# Side-chain replacements in a minibinder against a Bacillales WGR domain-containing protein

An aspartate set in a glycine-rich strand marks this binding site, with many other acidic side chains around it. The target is a WGR domain-containing protein from Bacillales, possibly a single domain of it, and the binder is a 63-residue minibinder. All structures and binding effects here are predicted in silico, not measured.

Target sequence: MIKMTKQVDDEVLYWEVWQDGKTLVIHYGTIGDTGETEEKKLSLFQKAEKFMDELAEEKANEGYDYLDEDELFELVVQYSYEEDQMEATLEKRHHVEDLMNECLGWTGNGACDGGDIGSGTANIVNSVIDVEKATQTIIEELKNNNLLEGVKIAYLNPEDEKYIALYPEGADFDLM

Starting binder: MARFFSRDFRRRRKNRRTIKIEAIASGGGVVRRLVVYLDFPSSNPRMKKKYERVYQKMLEKLQ

Predicted starting complex, target first:
Amino acid sequence: MIKMTKQVDDEVLYWEVWQDGKTLVIHYGTIGDTGETEEKKLSLFQKAEKFMDELAEEKANEGYDYLDEDELFELVVQYSYEEDQMEATLEKRHHVEDLMNECLGWTGNGACDGGDIGSGTANIVNSVIDVEKATQTIIEELKNNNLLEGVKIAYLNPEDEKYIALYPEGADFDLM
Amino acid sequence: MARFFSRDFRRRRKNRRTIKIEAIASGGGVVRRLVVYLDFPSSNPRMKKKYERVYQKMLEKLQ
């Protein structure tokens, strides 16, 4: 997969391409919006990686930059649980991981990296370009799935490696 | 185009690893233990840094 971005006025455009079998899927738009999806079939003479590289070079010539993964923000979605609820919470964590990966991915903002569970918390760990837009996307997705109750959302400030609480308003946040 | 073009094919949890982190402290005849299980793709370096932060937080909680 290749992902690229371009700053245009007050918005960030995204463009991404990945292989799905014998098809390249191209997805693009503005960060926070679902955008548009196109497909290109691979011919017998086309290698997916090489064709994706060629498409990315064309976008680079249009002023897009390759995504620098080191500039992504860590954004955490957390649930607390009592120990007799650990298995149910693990199932919820896996479900929320899939929801986060879908909603962040299809709005061009990021993806879910994984999670952890133990000692009273379950955390869903995401990497995102725009923290504020990602938080709004996540809140709406969780609300629509009846998963907003009891959730905390925070991001890691890369300067001091401390978490900054984002939801609910006025909440504190700790990994545990 | 009858099939969905899912991002799942690029973001699936294939090759995921579960890592157990355990921190133990004892004092005053009491043993305290914290356990966390991390699940991450084997190639994700950000989750390695997360492991270090989780372990340091566990040590703080046990003090």

In the starting model, the binder's third strand pairs with the target's backbone at G115, I117 and S119. Its second helix faces target E69, E74, D113, D116 and the chain end at D174 and M176. Its opening loop and first helix lie near target E16, W18 and V25. Each trial makes one replacement in the parent, meaning the best design so far.

## Trial 1: D39M

D39M is expected to reduce affinity. In the parent, D39 on the third strand forms a salt bridge with target R93 and a backbone hydrogen bond with target G115. The variant cannot be placed reliably, so its contacts are unknown. Methionine has no charge to offer the arginine, which may explain the loss. The starting design remains the parent.

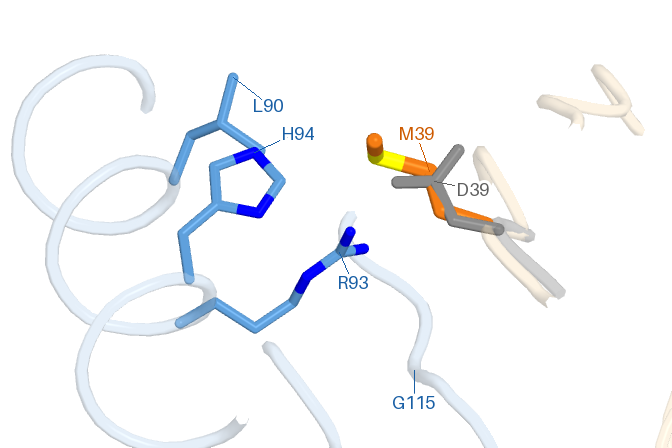
D39M, with the old side chain in gray, the new one in orange, and target L90, R93, H94 and G115 in blue. Only one of the repeated predictions is pictured each time, with dashes for its possible hydrogen bonds; the description keeps to bonds found in a majority of the models.

## Trial 2: K50R

The K50R variant outperforms the parent in silico. From the second helix, K50 forms salt bridges with target E74 and D116. Arginine keeps them and adds a hydrogen bond to target Y163, while binder F40 gains contact with target G115. The broad guanidinium group probably serves this cluster of acceptors better than lysine's single amine. K50R is carried forward.

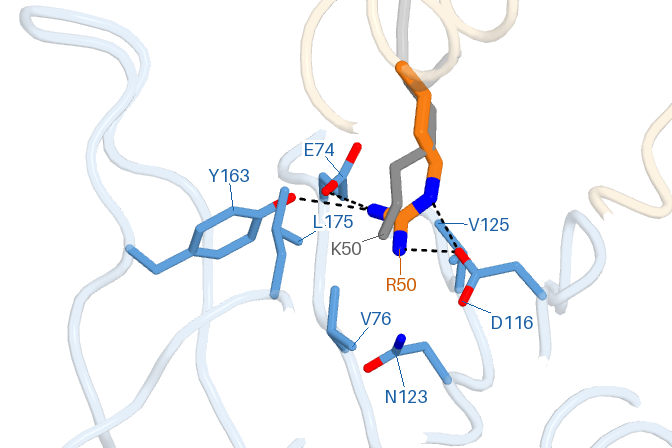
K50R among target residues including E74, D116, V125 and Y163.

## Trial 3: D39E

D39E is predicted to stabilize the complex. Glutamate preserves the salt bridge with target R93 and the backbone bond with G115, and it also hydrogen-bonds to target H94. Elsewhere, binder F5 loses contact with target W106. Together with D39M, this suggests that the position benefits from a negative charge, and that an extra methylene brings the histidine within reach. The parent is now D39E/K50R.

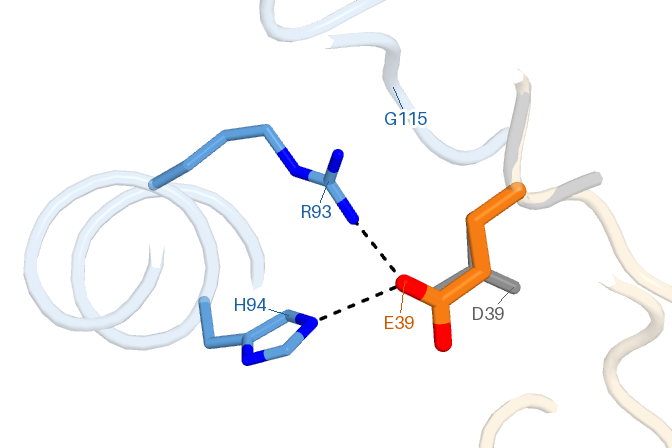
D39E beside target R93, H94 and G115.

## Trial 4: V35I

Predicted affinity is about the same with V35I. Valine and isoleucine make the same hydrogen bonds from the third strand to target S119. These use the binder's backbone, so exchanging one β-branched side chain for another plausibly matters little. The parent keeps V35.

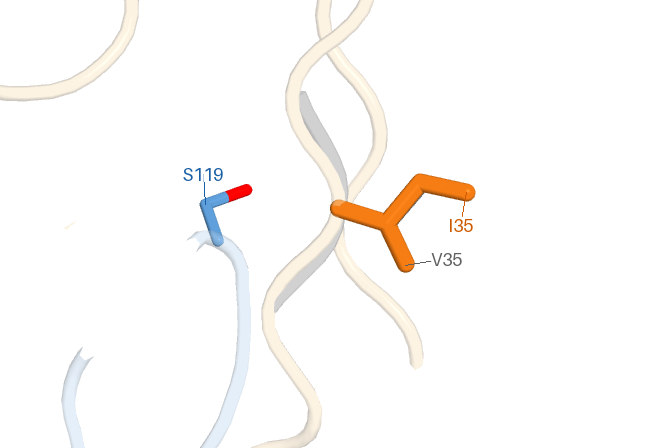
V35I next to target S119.

## Trial 5: F40M

F40M performs on a par with the parent in silico. On the third strand, F40 rests against target D113, G114, G115 and V125. Methionine retains the contacts with D113 and V125 but leaves the glycines, so the ring's wider coverage seems to add little. The replacement is not kept.

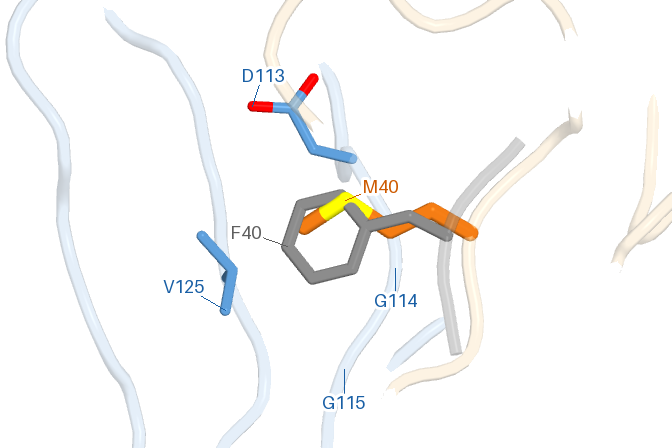
F40M with target D113, G114, G115 and V125.

## Trial 6: R7N

R7N is expected to leave affinity essentially unchanged. R7, in the first helix, forms a salt bridge with target E16 and lies against W18, G105 and W106. Asparagine makes no lasting contact, although binder F5 regains target W106. Either that offsets the loss, or the arginine contributes less than its contacts suggest. R7 stays.

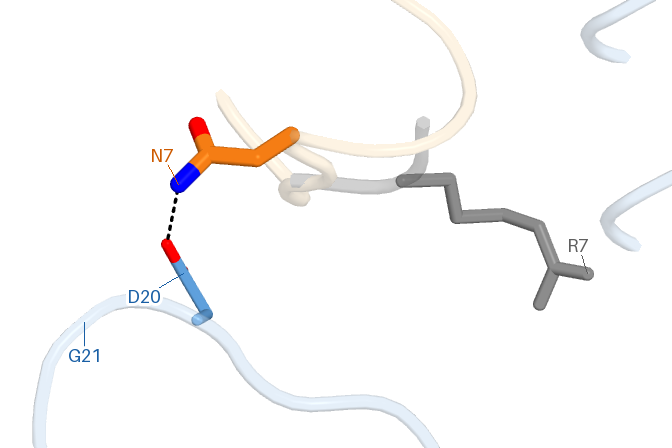
R7N near target D20 and G21, with the old binder laid onto the new pose.

## Trial 7: F5R

The F5R variant is neither a better nor a poorer predicted binder. F5, in the opening loop, sits against target V25, whereas arginine only grazes target E102 and W106. Binder R7 gains a hydrogen bond to the backbone of target G105. The hydrophobic contact with V25 appears dispensable, and the parent is unchanged.

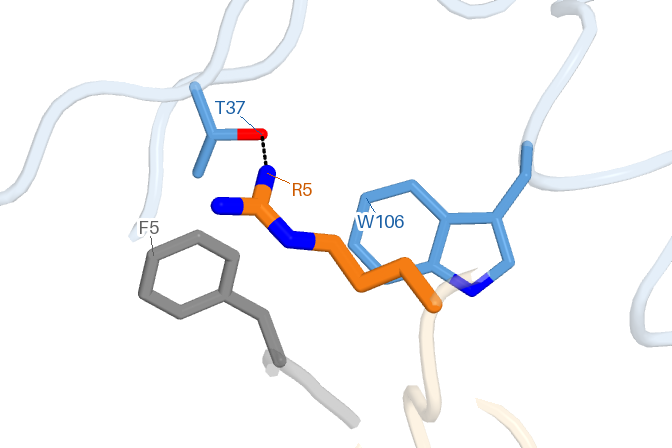
F5R near target T37 and W106, with the old binder superimposed on the new pose.

## Trial 8: S6M

S6M has little effect on the predicted stability of the complex. Serine at this loop position has no consistent partner in the parent, while methionine reaches target W106. Methionine often sits well against aromatic rings, but ordering a flexible side chain on a loop may cost as much as it returns. S6 is retained.

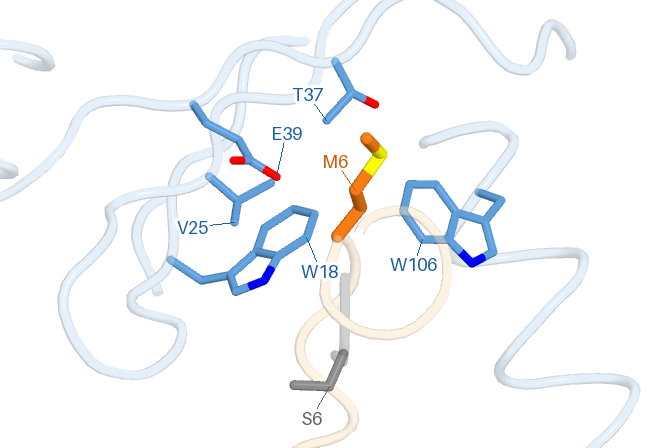
S6M with target W18, V25, T37, E39 and W106, the old binder overlaid on the new pose.

## Trial 9: L38P

L38P is expected to enhance affinity. Leucine on the third strand only brushes target G115 and D116, whereas proline settles against D116. Binder F5 gains contact with target W106, binder M47 meets target D113, and binder R7 hydrogen-bonds to the backbone of target G105. Meanwhile, binder V36 leaves target G118, and binder F40 leaves target D113 and G114.

Proline lacks an amide hydrogen and often disrupts strands, but here the backbone bonds to the target come from its neighbors, binder Y37 and E39. Its ring may hold that stretch in a suitable shape, though so many shifting contacts leave the cause uncertain. The parent becomes L38P/D39E/K50R.

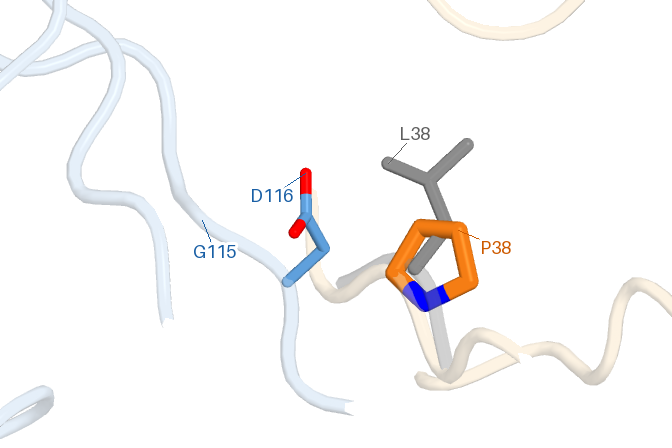
L38P beside target G115 and D116.

## Trial 10: K61S

The K61S variant is a far poorer predicted binder. Near the end of the second helix, K61 forms a salt bridge with target D174, lies along M176 and hydrogen-bonds to its backbone. The serine variant yields no dependable model of the complex. A short, neutral side chain probably cannot secure the target's acidic chain end. K61 stays.

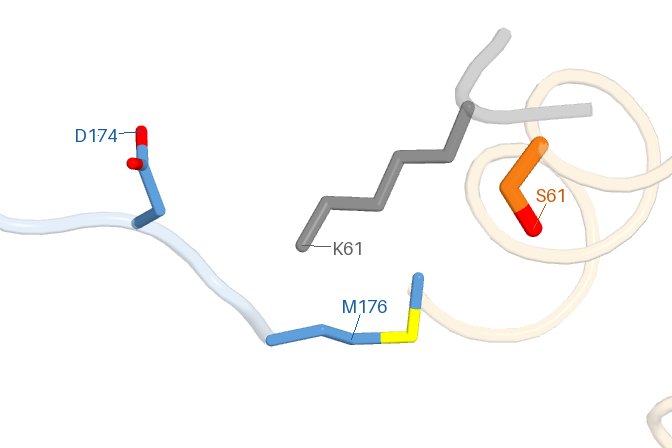
K61S with target D174 and M176.

## Trial 11: A2K

A2K roughly matches the parent in silico. Alanine in the opening loop has only a glancing contact with target T37, and lysine finds no steady partner. Binder P38 also loses its contact with target D116. An unpaired positive charge seems to bring no benefit, even against this acidic target, and A2K is set aside.

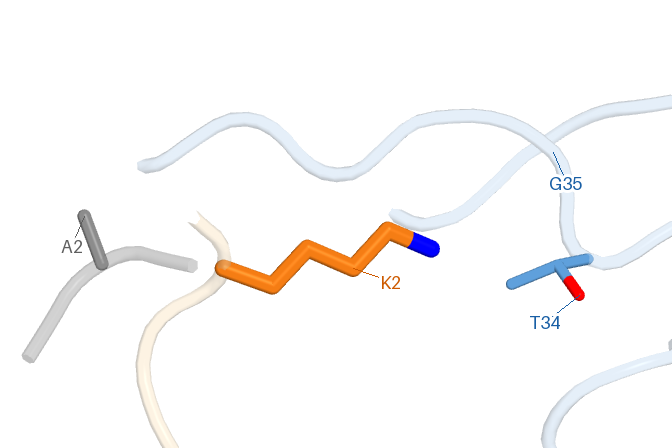
A2K near target T34 and G35, with the old binder laid onto the new pose.

## Trial 12: F5W

With F5W, expected affinity hardly moves. In the current parent, F5 lies against target V25, E39 and W106, while the larger tryptophan only skims target E102 and W106. As with F5R, giving up this packing has no evident cost, which suggests a tolerant position. The parent keeps F5.

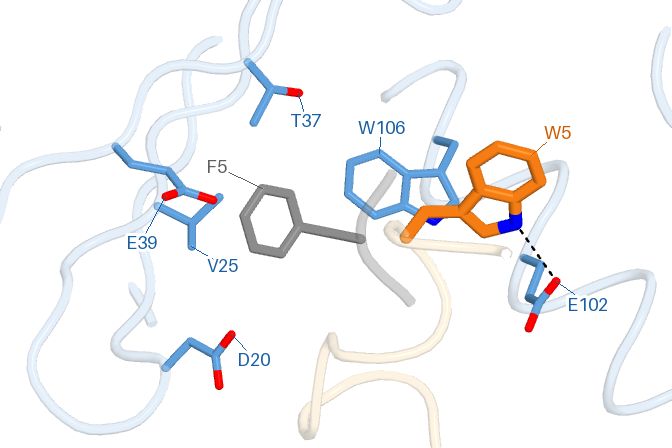
F5W among target D20, V25, T37, E39, E102 and W106.

## Trial 13: F9R

F9R is predicted to destabilize the complex severely. F9, in the first helix, makes only marginal contact with target D20, and the variant has no reliable placement. The contacts do not explain so large a loss. One possibility is that the ring supports the binder's own fold. The replacement is dropped.

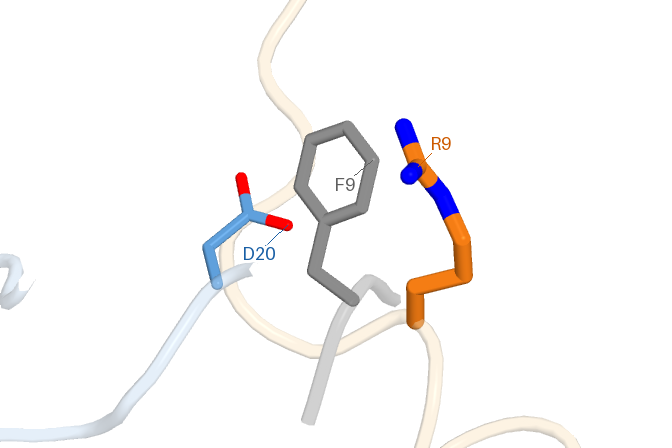
F9R next to target D20.

## Trial 14: R53L

The R53L variant underperforms in silico by a wide margin. R53, on the second helix, forms a salt bridge with target E74, whereas leucine makes only faint contact with target Y163 and L175. The binder shifts, with its F5 leaving target V25 and E39 and its R7 losing the salt bridge to target E16. The charge pair with E74 may therefore help orient the whole binder. R53 is retained.

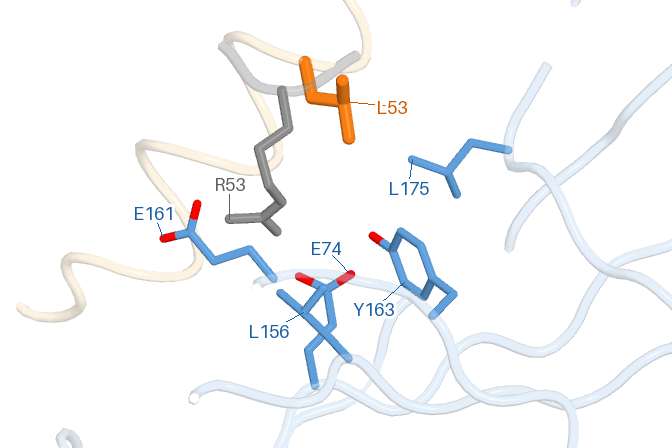
R53L with target E74, L156, E161, Y163 and L175.

## Trial 15: L34K

L34K is expected to reduce affinity sharply. Leucine on the third strand lightly touches target S119 and M176, and lysine holds no persistent contact. Such slight contacts hardly account for the result. A charge here might disturb the hydrophobic packing that supports the binder's strand. The parent keeps L34.

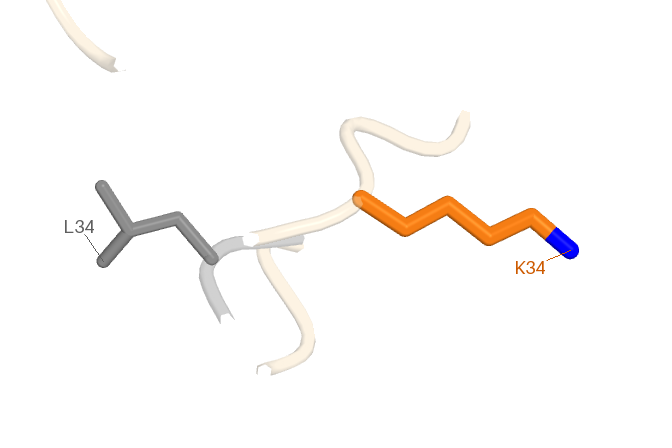
L34K, with the old binder overlaid on the new pose and no target residue close enough to draw.

## Trial 16: R16K

R16K gives a comparable predicted binder. From the first strand, either side chain forms a salt bridge with target E97. Positive charge seems sufficient here, unlike at binder position 50, where arginine finds an additional partner. R16 stays.

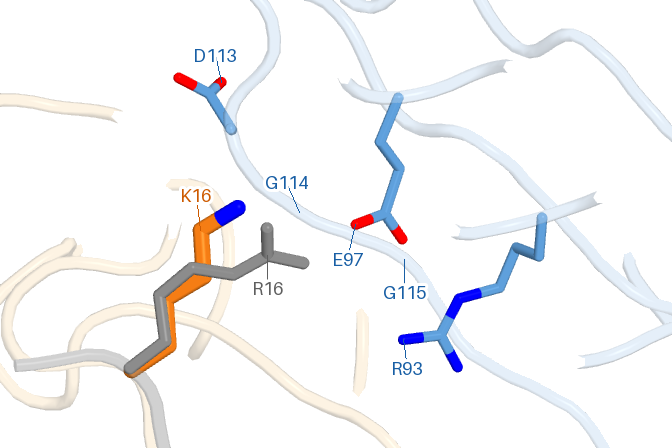
R16K with target R93, E97, D113, G114 and G115.

## The resulting design

The best design overall is L38P/D39E/K50R. It far outperforms the starting design in silico, and its interface is modelled with confidence.

Final binder: MARFFSRDFRRRRKNRRTIKIEAIASGGGVVRRLVVYPEFPSSNPRMKKRYERVYQKMLEKLQ

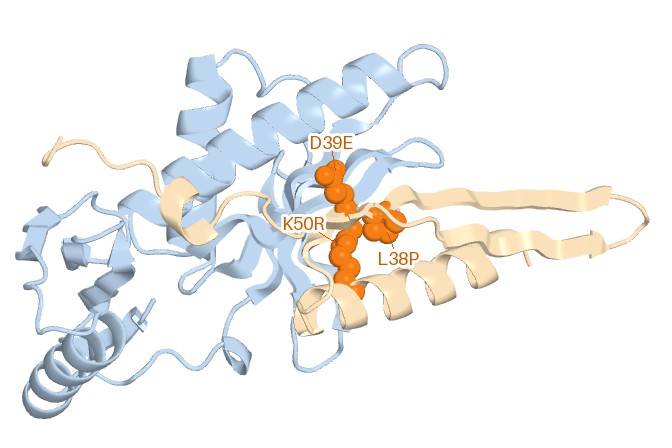
The final complex, with the target in pale blue, the binder in pale orange, and the side chains of L38P/D39E/K50R as orange spheres.

## What this target wants from a binder

The predictions favor a strand whose backbone pairs with target S119, I117 and G115 through binder positions 35, 37 and 39. Proline is preferred to leucine at position 38, against target D116. Position 39 does best with glutamate, which reaches target R93 and H94, and worst with neutral methionine.

They also favor long, basic side chains along the binder's second helix: arginine at 50 for target E74, D116 and Y163, arginine at 53 for target E74, and lysine at 61 for target D174 and M176. Binder R46 pairs with target E69 and D113, though its contribution is untested. At binder position 16, either arginine or lysine suits target E97.

The replacements tried at binder positions 2, 5, 6, 7, 35 and 40 make little computed difference. The predictions argue against removing the charge at 39, 53 or 61, and against putting basic residues in place of the hydrophobic F9 and L34, even though these scarcely meet the target.